Scientist: One lysine stands out on this target, a four helix bundle protein from Bacteroidota: two aspartates of the antibody's heavy chain form salt bridges with it in the starting model. The sequence may be only one domain of the protein.
Target: MKSHKDLDIYNLAFEYAVEVHKLTLKLPKYELYEQGSQVRRSSKSIKDNIIEGYGRKAYKNDFIKFLIYAYASLLECKSQLEMISQLYPDLEVESMIVKYDELGAKIYKFTNYVESNWKTNR
Starting design, heavy-chain and light-chain variable domains: VH: QVQLVQSGAEVKKPGSSVKVSCKASGGTFSNFDVIWVRQAPGQGLEWMGRIDFDTGTTNYAQKFQGRVTITADKSTTTAYMELSSLRSEDTAVYYCARTGFEGGSQIIGDWGQGTLVTVSS VL: DIQMTQSPSTLSASVGDRVTITCRASQSIRNVLAWYQQKPGKAPKLLIYKASSLYSGVPSRFSGSGSGTEFTLTISSLQPDDFATYYCQQLLLLPYTFGQGTKLEIK

Structure prediction before any mutation:
């Protein structure tokens, strides 16, 4: 790997954060700075934790730690989208929730791969 | 090196079911997905579905939804694919495969030998 | 579902030829594409992943290129062992669909 952009999970997290950002612009104005702000932050935190883990990947345990943080941010983001889905059913956010379920599985699988195959145990 | 060993060829009547097994030898399915792909005579590869071997979570191609069931047995390191309501069009070689990673990308690098299922009256 | 379309369906070539097989996706899959070789009676064998990365043990005469919706597999100097059927597959979104295949035959 030569760049964090070689990670499929990073590229998907980035793309989904862009989609969430655009989706929140369809919320009522006061939500832009309430639930919209929260889910924009959590969605971007996924890719930020992945890239921080990548920057520390020489140390296996640090890489794993930040991949776990990315997964936690993903759960937070999904929970916020589920709330928005309940309050604003016309926004059709369920497709994003499905995408995040798939991304969560990919992050989990990659974390287990790192745990089993990374040569540095620090 | 892991080898995926599938059950033997089967001949089935229309309307019946088939269950194909896929066992990992010299390796594991833990932390992997197992996928199933079929190939009718003279035709291309067709993705059928997958299972997360650890959680049991499945996804199926829409064409097979309602007829296919993919399961995992952790105690024997074996995955199964069952296809019901068989028709002559289901005559094919059925492959299992294991996902893995090469760098930061998921790959499908390990394949079973294939299982010929023939559906005839 | 993302549709994967290969061309040509059949390709006749001679040993030593440079051959190119193409694969088109119905929507962008970035570089999340694999190429496989399959010989009669055998399981598929991974050649290329991430559109252009050579899998371990695959001869350097094989190369892949492309991104987005357009991809190519190139064999720079065809060898007798290369007569087979070739498949592309997208691995971005479930279901992970295959192209219909390209049969490479001896001329």
């Amino acid at each position: 790997m030569k760049s964090h952009k070689d990670l499929d999970i990073y590229n998907l997290a980035f793309e989904y954060a862009v989609e969430v950002h655009k989706l929140t612009l369809k919320l009522p104005k006061y939500e832009l700075y309430e639930q919209g702000s929260q889910v924009r932050r959590s969605s971007k935190s996924i890719k930020d934790n992945i890239i921080e883990g990548y920057g520390r990947k020489a140390y296996k345990n640090d890489f794993i730690k930040f991949l776990i943080y990315a997964y936690a941010s993903l759960l937070e983001c999904k929970s916020q989208l589920e709330m928005i889905s309940q309050l604003y059913p016309d926004l059709e956010v369920e497709s994003m929730i499905v995408k995040y379920d798939e991304l969560g599985a990919k992050i989990y699988k990659f974390t287990n791969y790192v745990e089993s195959n990374w040569k540095t145990n620090r | 090196q892991v080898q995926l060993v599938q059950s033997g060829a089967e001949v089935k009547k229309p309307g019946s079911s088939v269950k194909v097994s896929c066992k990992a030898s010299g390796g594991t399915f833990s932390n992997f997905d197992v996928i199933w792909v079929r190939q009718a005579p003279g035709q291309g590869l067709e993705w059928m579905g997958r299972i997360d071997f650890d959680t049991g979570t499945t996804n199926y191609a829409q064409k097979f939804q309602g007829r296919v069931t993919i399961t995992a047995d952790k105690s024997t390191t074996t995955a199964y694919m069952e296809l019901s309501s068989l028709r002559s069009e289901d005559t094919a070689v059925y492959y299992c495969a294991r996902t893995g990673f090469e760098g930061g990308s998921q790959i499908i690098g390990d394949w079973g030998q294939g299982t010929l299922v023939t559906v005839s009256s | 579902d993302i549709q994967m379309t290969q061309s040509p369906s059949t390709l006749s070539a001679s040993v030593g030829d440079r051959v190119t097989i193409t694969c088109r996706a119905s929507q962008s899959i970035r570089n999340v594409l694999a190429w496989y070789q399959q010989k009669p009676g055998k399981a598929p064998k991974l050649l290329i992943y991430k559109a252009s990365s050579l899998y371990s043990g695959v001869p350097s005469r094989f190369s892949g290129s492309g991104s987005g919706t357009e991809f190519t597999l190139t064999i720079s100097s065809l060898q007798p062992d290369d007569f087979a059927t070739y498949y592309c597959q997208q691995l971005l979104l479930l279901p992970y669909t295959f192209g219909q295949g390209t049969k490479l035959e001896i001329k």
I count residues straight along each chain, not by an antibody scheme. The lysine is target K109, held by heavy-chain D33 and D52.

Colleague: Around it, heavy-chain F101 packs on target K109, F110 and Y113, and heavy-chain N31 reaches N112. The light chain covers another stretch: R30 pairs with target E15, L92 packs on L12, L94 packs on E102, and Y96 hydrogen-bonds to K106. One caution applies throughout: nothing here has been measured at the bench, and each effect is called from how a structure prediction model scores the interface.

Scientist: Trial 1 joins heavy-chain S105->R + light-chain R30->S + light-chain V32->K. S105, in CDR-H3, just grazes target D6 and D8. R30, in CDR-L1, packs on N11 and forms a salt bridge with E15, while V32 makes slight contact with D8. What happens?

Colleague: The modelled interface deteriorates badly, so the starting design remains the incumbent. The model can't place the variant reliably, so there are no new contacts to trust. Swapping R30 for serine removes the positive charge that faces E15, which may contribute, but three changes came together and none can be blamed alone.

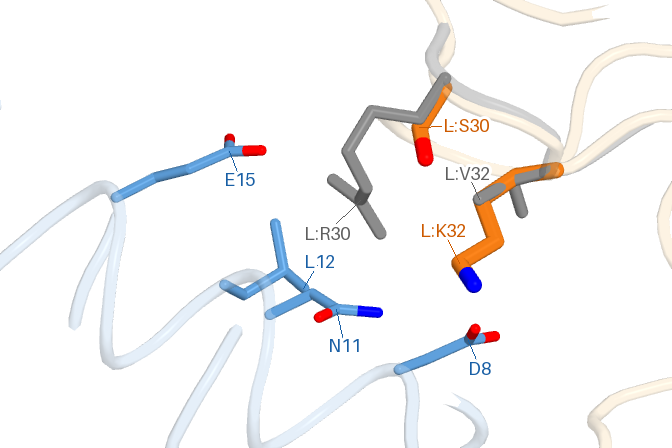
Light-chain changes R30->S and V32->K, laid onto the earlier design's pose near target D8, N11, L12 and E15; old side chains are gray, new ones orange and target residues blue. Throughout, dashed lines are the polar contacts of just the one model drawn; a bond that most other predictions lack is treated as absent in the text.

Scientist: Trial 2 is heavy-chain F101->L + heavy-chain G104->L + light-chain L91->Y. F101 packs on target K109, F110 and Y113. G104 shares a backbone-to-backbone hydrogen bond with D8, and L91, in CDR-L3, lightly touches K106.

Colleague: This variant is expected to be a much weaker binder, and the incumbent stays. Again the pose is too uncertain to read. Leucine lacks the aromatic ring that F101 offers to F110 and Y113, a plausible part of the loss, though the trial doesn't separate it from the other two changes.

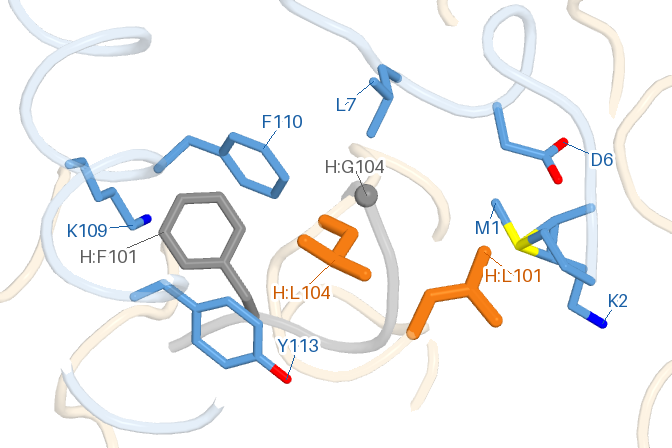
Heavy-chain changes G104->L and F101->L, with target M1, K2, D6, L7, K109, F110 and Y113.

Scientist: Trial 3 is a single change, heavy-chain Q106->E, near the end of CDR-H3. Q106 has only light contact with target D8 and K106. Does an acid suit that spot?

Colleague: It is predicted to strengthen binding, and the variant becomes the incumbent. E106 itself shows only a light touch on D8. Elsewhere, heavy-chain T55 now packs on Y108, while heavy-chain N31 loses its hydrogen bond to N112. These contacts don't explain the gain.

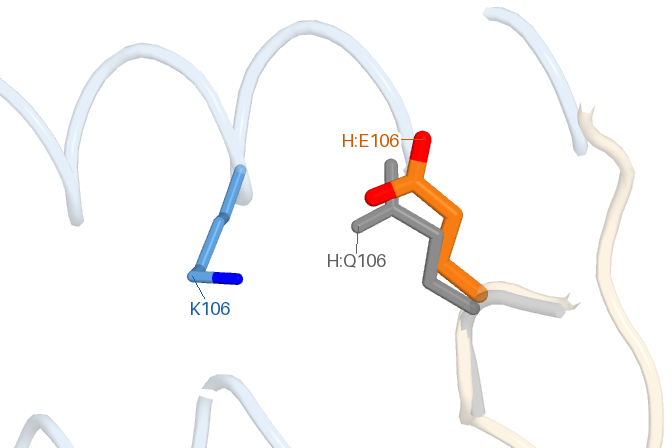
Heavy-chain change Q106->E, with target K106.

Scientist: Trial 4 combines heavy-chain S105->K + light-chain V32->N + light-chain K50->R. In the incumbent, S105 hydrogen-bonds to target D8 and V32 packs on D8. K50, in CDR-L2, forms a salt bridge with D6 and also hydrogen-bonds to its backbone.

Colleague: The modelled interface deteriorates sharply, and the incumbent holds. With no dependable pose, the replacements' contacts are unknown. K50->R keeps the positive charge, so charge alone doesn't account for the result, and the trial can't say which change matters most.

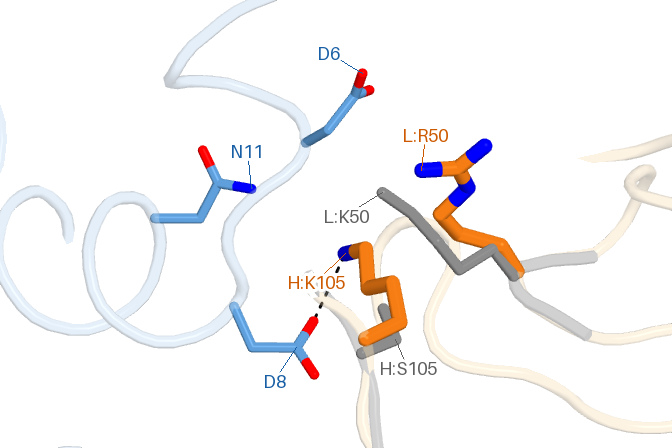
Light-chain change K50->R and heavy-chain change S105->K, with target D6, D8 and N11.

Scientist: In trial 5, light-chain L93->G strips a side chain from CDR-L3. L93 only brushes target Y16 and E102. Is it dispensable?

Colleague: Apparently not: the variant is expected to be a weaker binder, so the incumbent is unchanged. G93 retains a faint contact with E102 but none with Y16. Light-chain V32 no longer packs on D8, and the backbone of light-chain L94 loses its hydrogen bond to E102. The likely reason is that glycine has no side chain to fill the space leucine did.

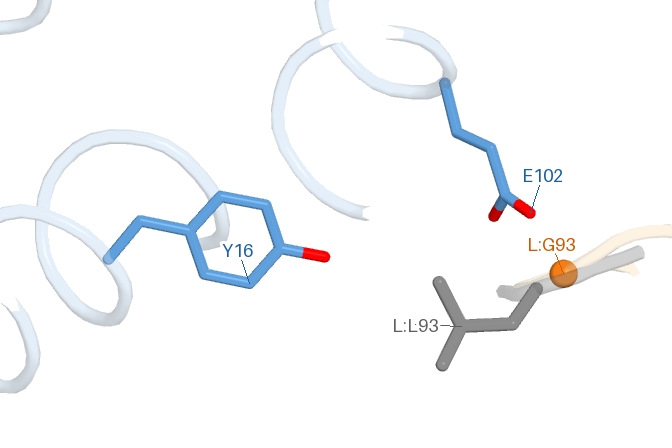
Light-chain change L93->G, with target Y16 and E102.

Scientist: Trial 6 returns to one position alone, heavy-chain S105->H. S105 hydrogen-bonds to target D8.

Colleague: Binding is predicted to weaken, and the incumbent stays. Yet H105 appears to do more than serine: it packs on D6 and D8, keeps a hydrogen bond to D8 and adds one to the backbone of D6. The contacts don't explain the drop, a reminder that a longer contact list need not mean a better predicted interface.

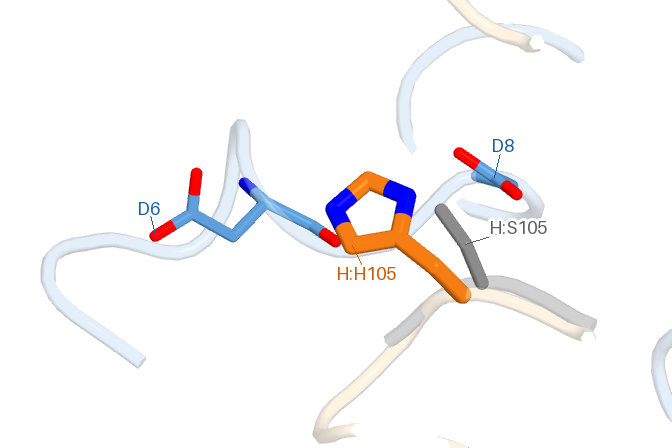
Heavy-chain change S105->H, with target D6 and D8.

Scientist: Trial 7 tries heavy-chain S105->N at the same place, again replacing the hydrogen bond to target D8. Does a smaller polar group fare differently?

Colleague: No, the modelled interface deteriorates here too, and the incumbent is kept. N105 hydrogen-bonds to the backbones of D6 and D8, but the neighboring heavy-chain G104 loses its backbone-to-backbone bond with D8. Asparagine is bulkier than serine, so it may disturb that arrangement.

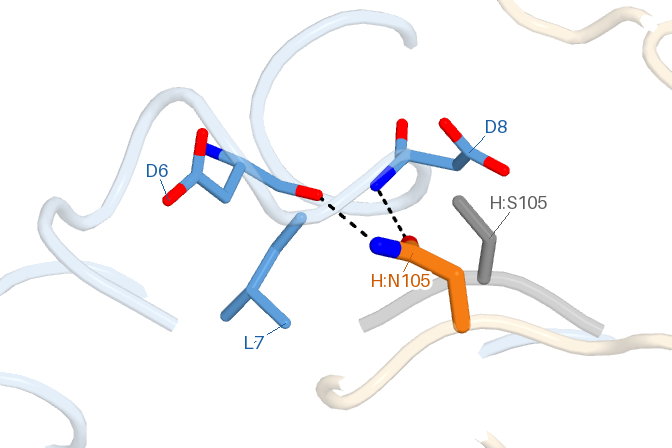
Heavy-chain change S105->N, with target D6, L7 and D8.

Scientist: Trial 8 is light-chain L92->Q, in CDR-L3. L92 packs on target L12, and its backbone hydrogen-bonds to K106.

Colleague: The variant is expected to bind less strongly, so the incumbent remains. Q92 keeps both contacts, while light-chain K50 loses its salt bridge with D6. A probable factor is polarity: glutamine is a poorer match than leucine for the greasy side chain of L12.

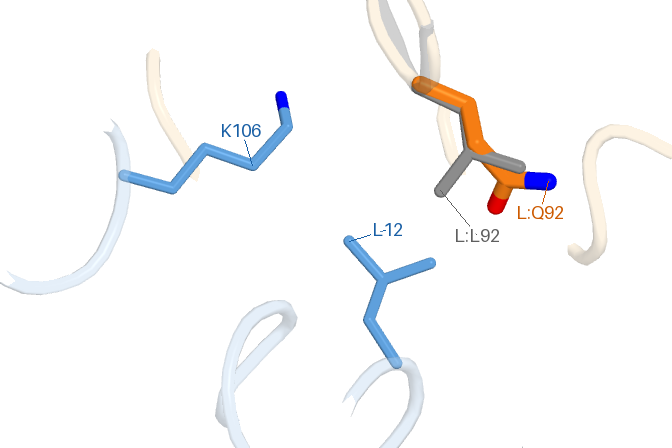
Light-chain change L92->Q, with target L12 and K106.

Scientist: Trial 9 puts an aromatic there instead, light-chain L92->Y. The starting contacts are the same, packing on target L12 and a backbone hydrogen bond to K106.

Colleague: That is predicted to weaken binding as well, and the incumbent stands. Y92 still packs on L12 and gains a hydrogen bond to E15, but the backbone bond to K106 goes, as does the salt bridge between light-chain K50 and D6. Tyrosine is larger and more polar than leucine, and the new bond seemingly doesn't repay what is lost.

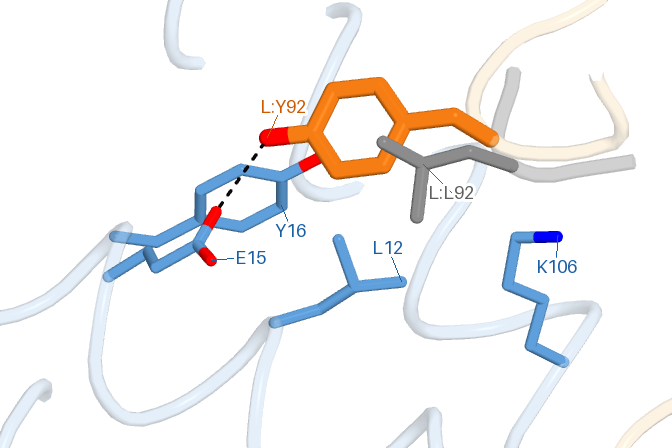
Light-chain change L92->Y, with target L12, E15, Y16 and K106.

Scientist: Trial 10 is a subtle one, light-chain V32->I in CDR-L1. V32 packs on target D8.

Colleague: The modelled interface improves, and this variant is the new incumbent. I32 packs on both D8 and L12. Some contacts elsewhere disappear: heavy-chain D33 on K109, heavy-chain T55 on Y108 and light-chain R30 on N11. Isoleucine is slightly larger and just as nonpolar, so the added contact with L12 is a reasonable explanation.

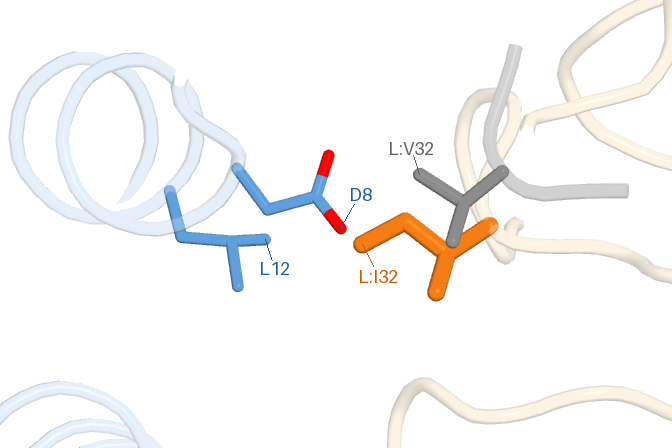
Light-chain change V32->I, with target D8 and L12.

Scientist: Trial 11 joins light-chain N31->D + light-chain L94->S + light-chain Y96->W. N31 lightly touches target D8. L94 packs on E102 and hydrogen-bonds to it through its backbone, and Y96 hydrogen-bonds to K106.

Colleague: Together they are predicted to strengthen binding, and all three are carried into the new incumbent. S94 keeps the backbone bond to E102 and adds a second hydrogen bond to it. W96 only grazes E102, and D31 sits near D8, an unfavorable pairing of like charges. Light-chain K50 now forms a salt bridge with D8, which may offset that repulsion. Heavy-chain D52 regains its salt bridge with K109, while heavy-chain E106 gives one up. The gain belongs to the set, not to any one change.

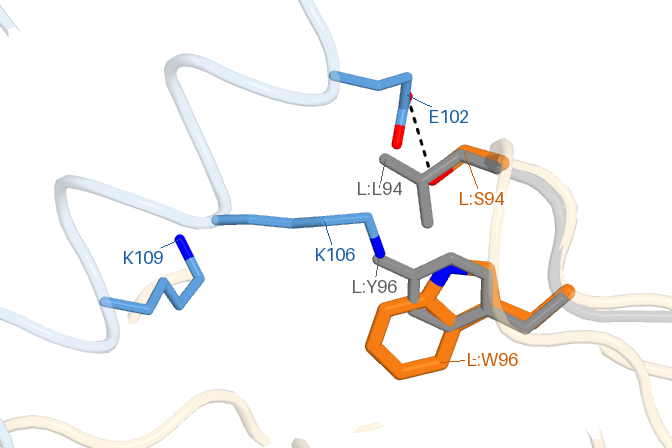
Light-chain changes L94->S and Y96->W, with target E102, K106 and K109.

Scientist: Trial 12 goes back to the lysine, with heavy-chain D52->L in CDR-H2. D52 forms a salt bridge with target K109.

Colleague: Predicted binding is essentially unchanged, so the incumbent isn't replaced. L52 packs on Y108 and K109, and heavy-chain E106 takes up a salt bridge with K109. That substitute charge probably compensates for the lost aspartate.

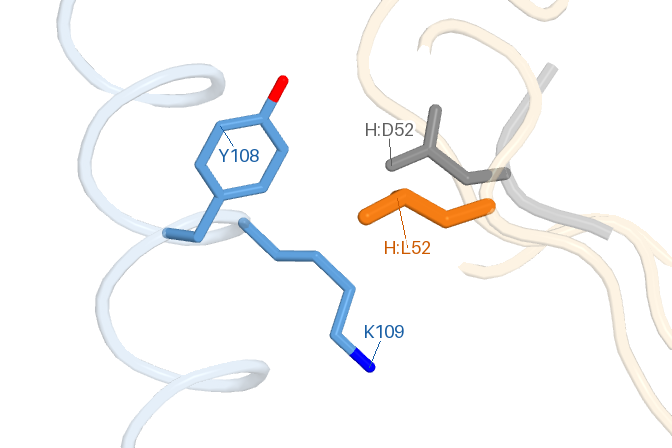
Heavy-chain change D52->L, with target Y108 and K109.

Scientist: Trial 13 is heavy-chain G104->P. G104 has the backbone-to-backbone hydrogen bond with target D8.

Colleague: The variant is expected to be a weaker binder, and the incumbent stays. P104 packs on M1, D6 and L7, but the backbone bond to D8 is gone, and so is the hydrogen bond from heavy-chain S105 to D8. The new nonpolar packing presumably doesn't make up for two lost polar contacts.

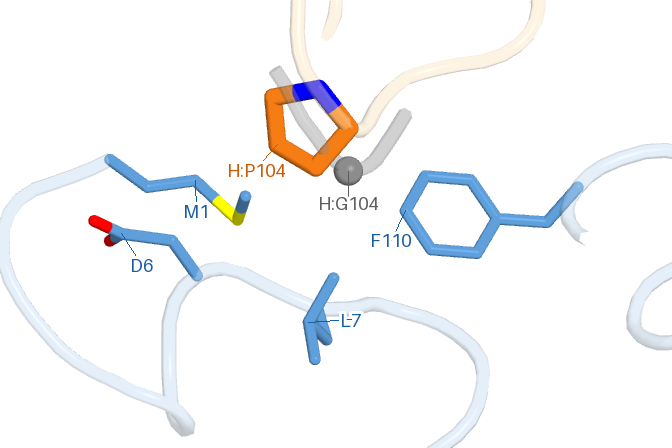
Heavy-chain change G104->P, with target M1, D6, L7 and F110.

Scientist: Trial 14 tests light-chain S94->Y. S94 makes two hydrogen bonds to target E102, one of them through its backbone.

Colleague: The modelled interface deteriorates, leaving the incumbent in place. Y94 packs on E102 and hydrogen-bonds to K109, but both bonds to E102 are lost. At K109, heavy-chain E106 gains a salt bridge as heavy-chain D52 loses its own. Tyrosine's bulk may be what costs the compact serine arrangement.

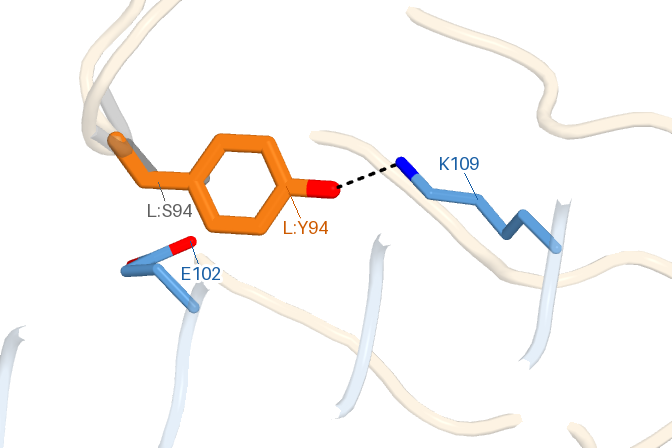
Light-chain change S94->Y, with target E102 and K109.

Scientist: Trial 15 is heavy-chain G104->K, where the glycine's backbone bonds to target D8. Could a positive charge help near those acids?

Colleague: It is predicted to weaken binding greatly, and the incumbent is retained. K104 packs on L7 and Y54 and hydrogen-bonds to Y54, with no salt bridge to an acid. As with proline, the bonds from G104 and S105 to D8 both vanish, and a long side chain is probably too large for this spot.

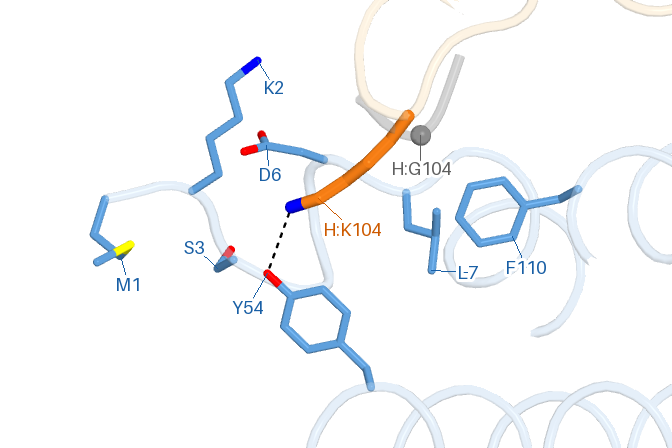
Heavy-chain change G104->K, with target M1, K2, S3, D6, L7, Y54 and F110.

Scientist: Trial 16 combines heavy-chain S105->K + light-chain K50->N + light-chain L92->R. S105 hydrogen-bonds to target D8, K50 forms a salt bridge with D8, and L92 packs on L12 with a backbone bond to K106.

Colleague: This is expected to be a far weaker binder, so the incumbent stands. R92 packs on L12 and Y16, hydrogen-bonds to Y16 and pairs with E15, but it lies near the like-charged K99. N50 keeps only a hydrogen bond to D8, and K105 scarcely meets D6 and D8. Losing the K50 charge opposite D8 may hurt, but the three changes can't be separated.

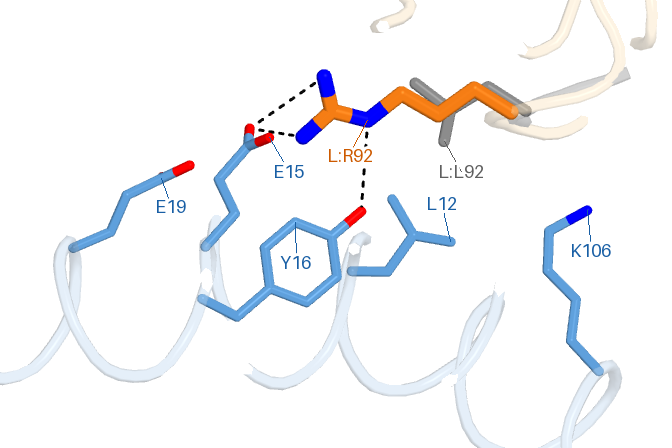
Light-chain change L92->R, with target L12, E15, Y16, E19 and K106.

Scientist: Which design is best overall?

Colleague: The one from trial 11. It carries heavy-chain Q106->E and light-chain V32->I, N31->D, L94->S and Y96->W, and is expected to be a far stronger binder than the start.
Final design: VH: QVQLVQSGAEVKKPGSSVKVSCKASGGTFSNFDVIWVRQAPGQGLEWMGRIDFDTGTTNYAQKFQGRVTITADKSTTTAYMELSSLRSEDTAVYYCARTGFEGGSEIIGDWGQGTLVTVSS VL: DIQMTQSPSTLSASVGDRVTITCRASQSIRDILAWYQQKPGKAPKLLIYKASSLYSGVPSRFSGSGSGTEFTLTISSLQPDDFATYYCQQLLLSPWTFGQGTKLEIK

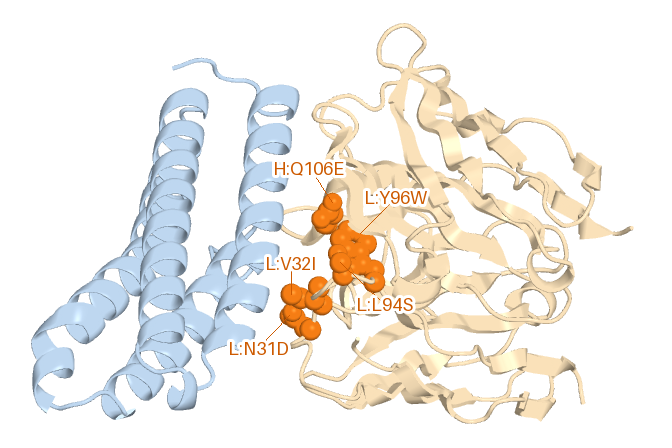
The whole final complex, target pale blue and binder pale orange, with side chains that differ from the start shown as orange spheres.

Scientist: So what does this target want from a binder?

Colleague: The predictions favor a nonpolar core flanked by matched charges. Opposite target L12, they favor leucine at light-chain 92 and isoleucine at 32; glutamine or tyrosine at 92 costs predicted binding. Light-chain 93 needs a side chain, since glycine does worse.

Near D8, they favor glycine at heavy-chain 104 and serine at 105. Proline or lysine at 104, and histidine or asparagine at 105, each fare worse alone. Arginine or lysine at 105 appears only in failing combinations, so its own effect is open.

Around K109, acids suit the site, but D52 is replaceable while E106 is present. Beside E102, serine at light-chain 94 is favored over tyrosine. Keeping F101 against F110 and Y113, R30 against E15 and K50 near D6 and D8 looks sensible, though those positions were changed only in groups. The benefits of D31 and W96 are likewise unresolved. Above all, avoid bulk at the tight glycine and serine turn, and don't trade a well-matched contact for a merely longer list.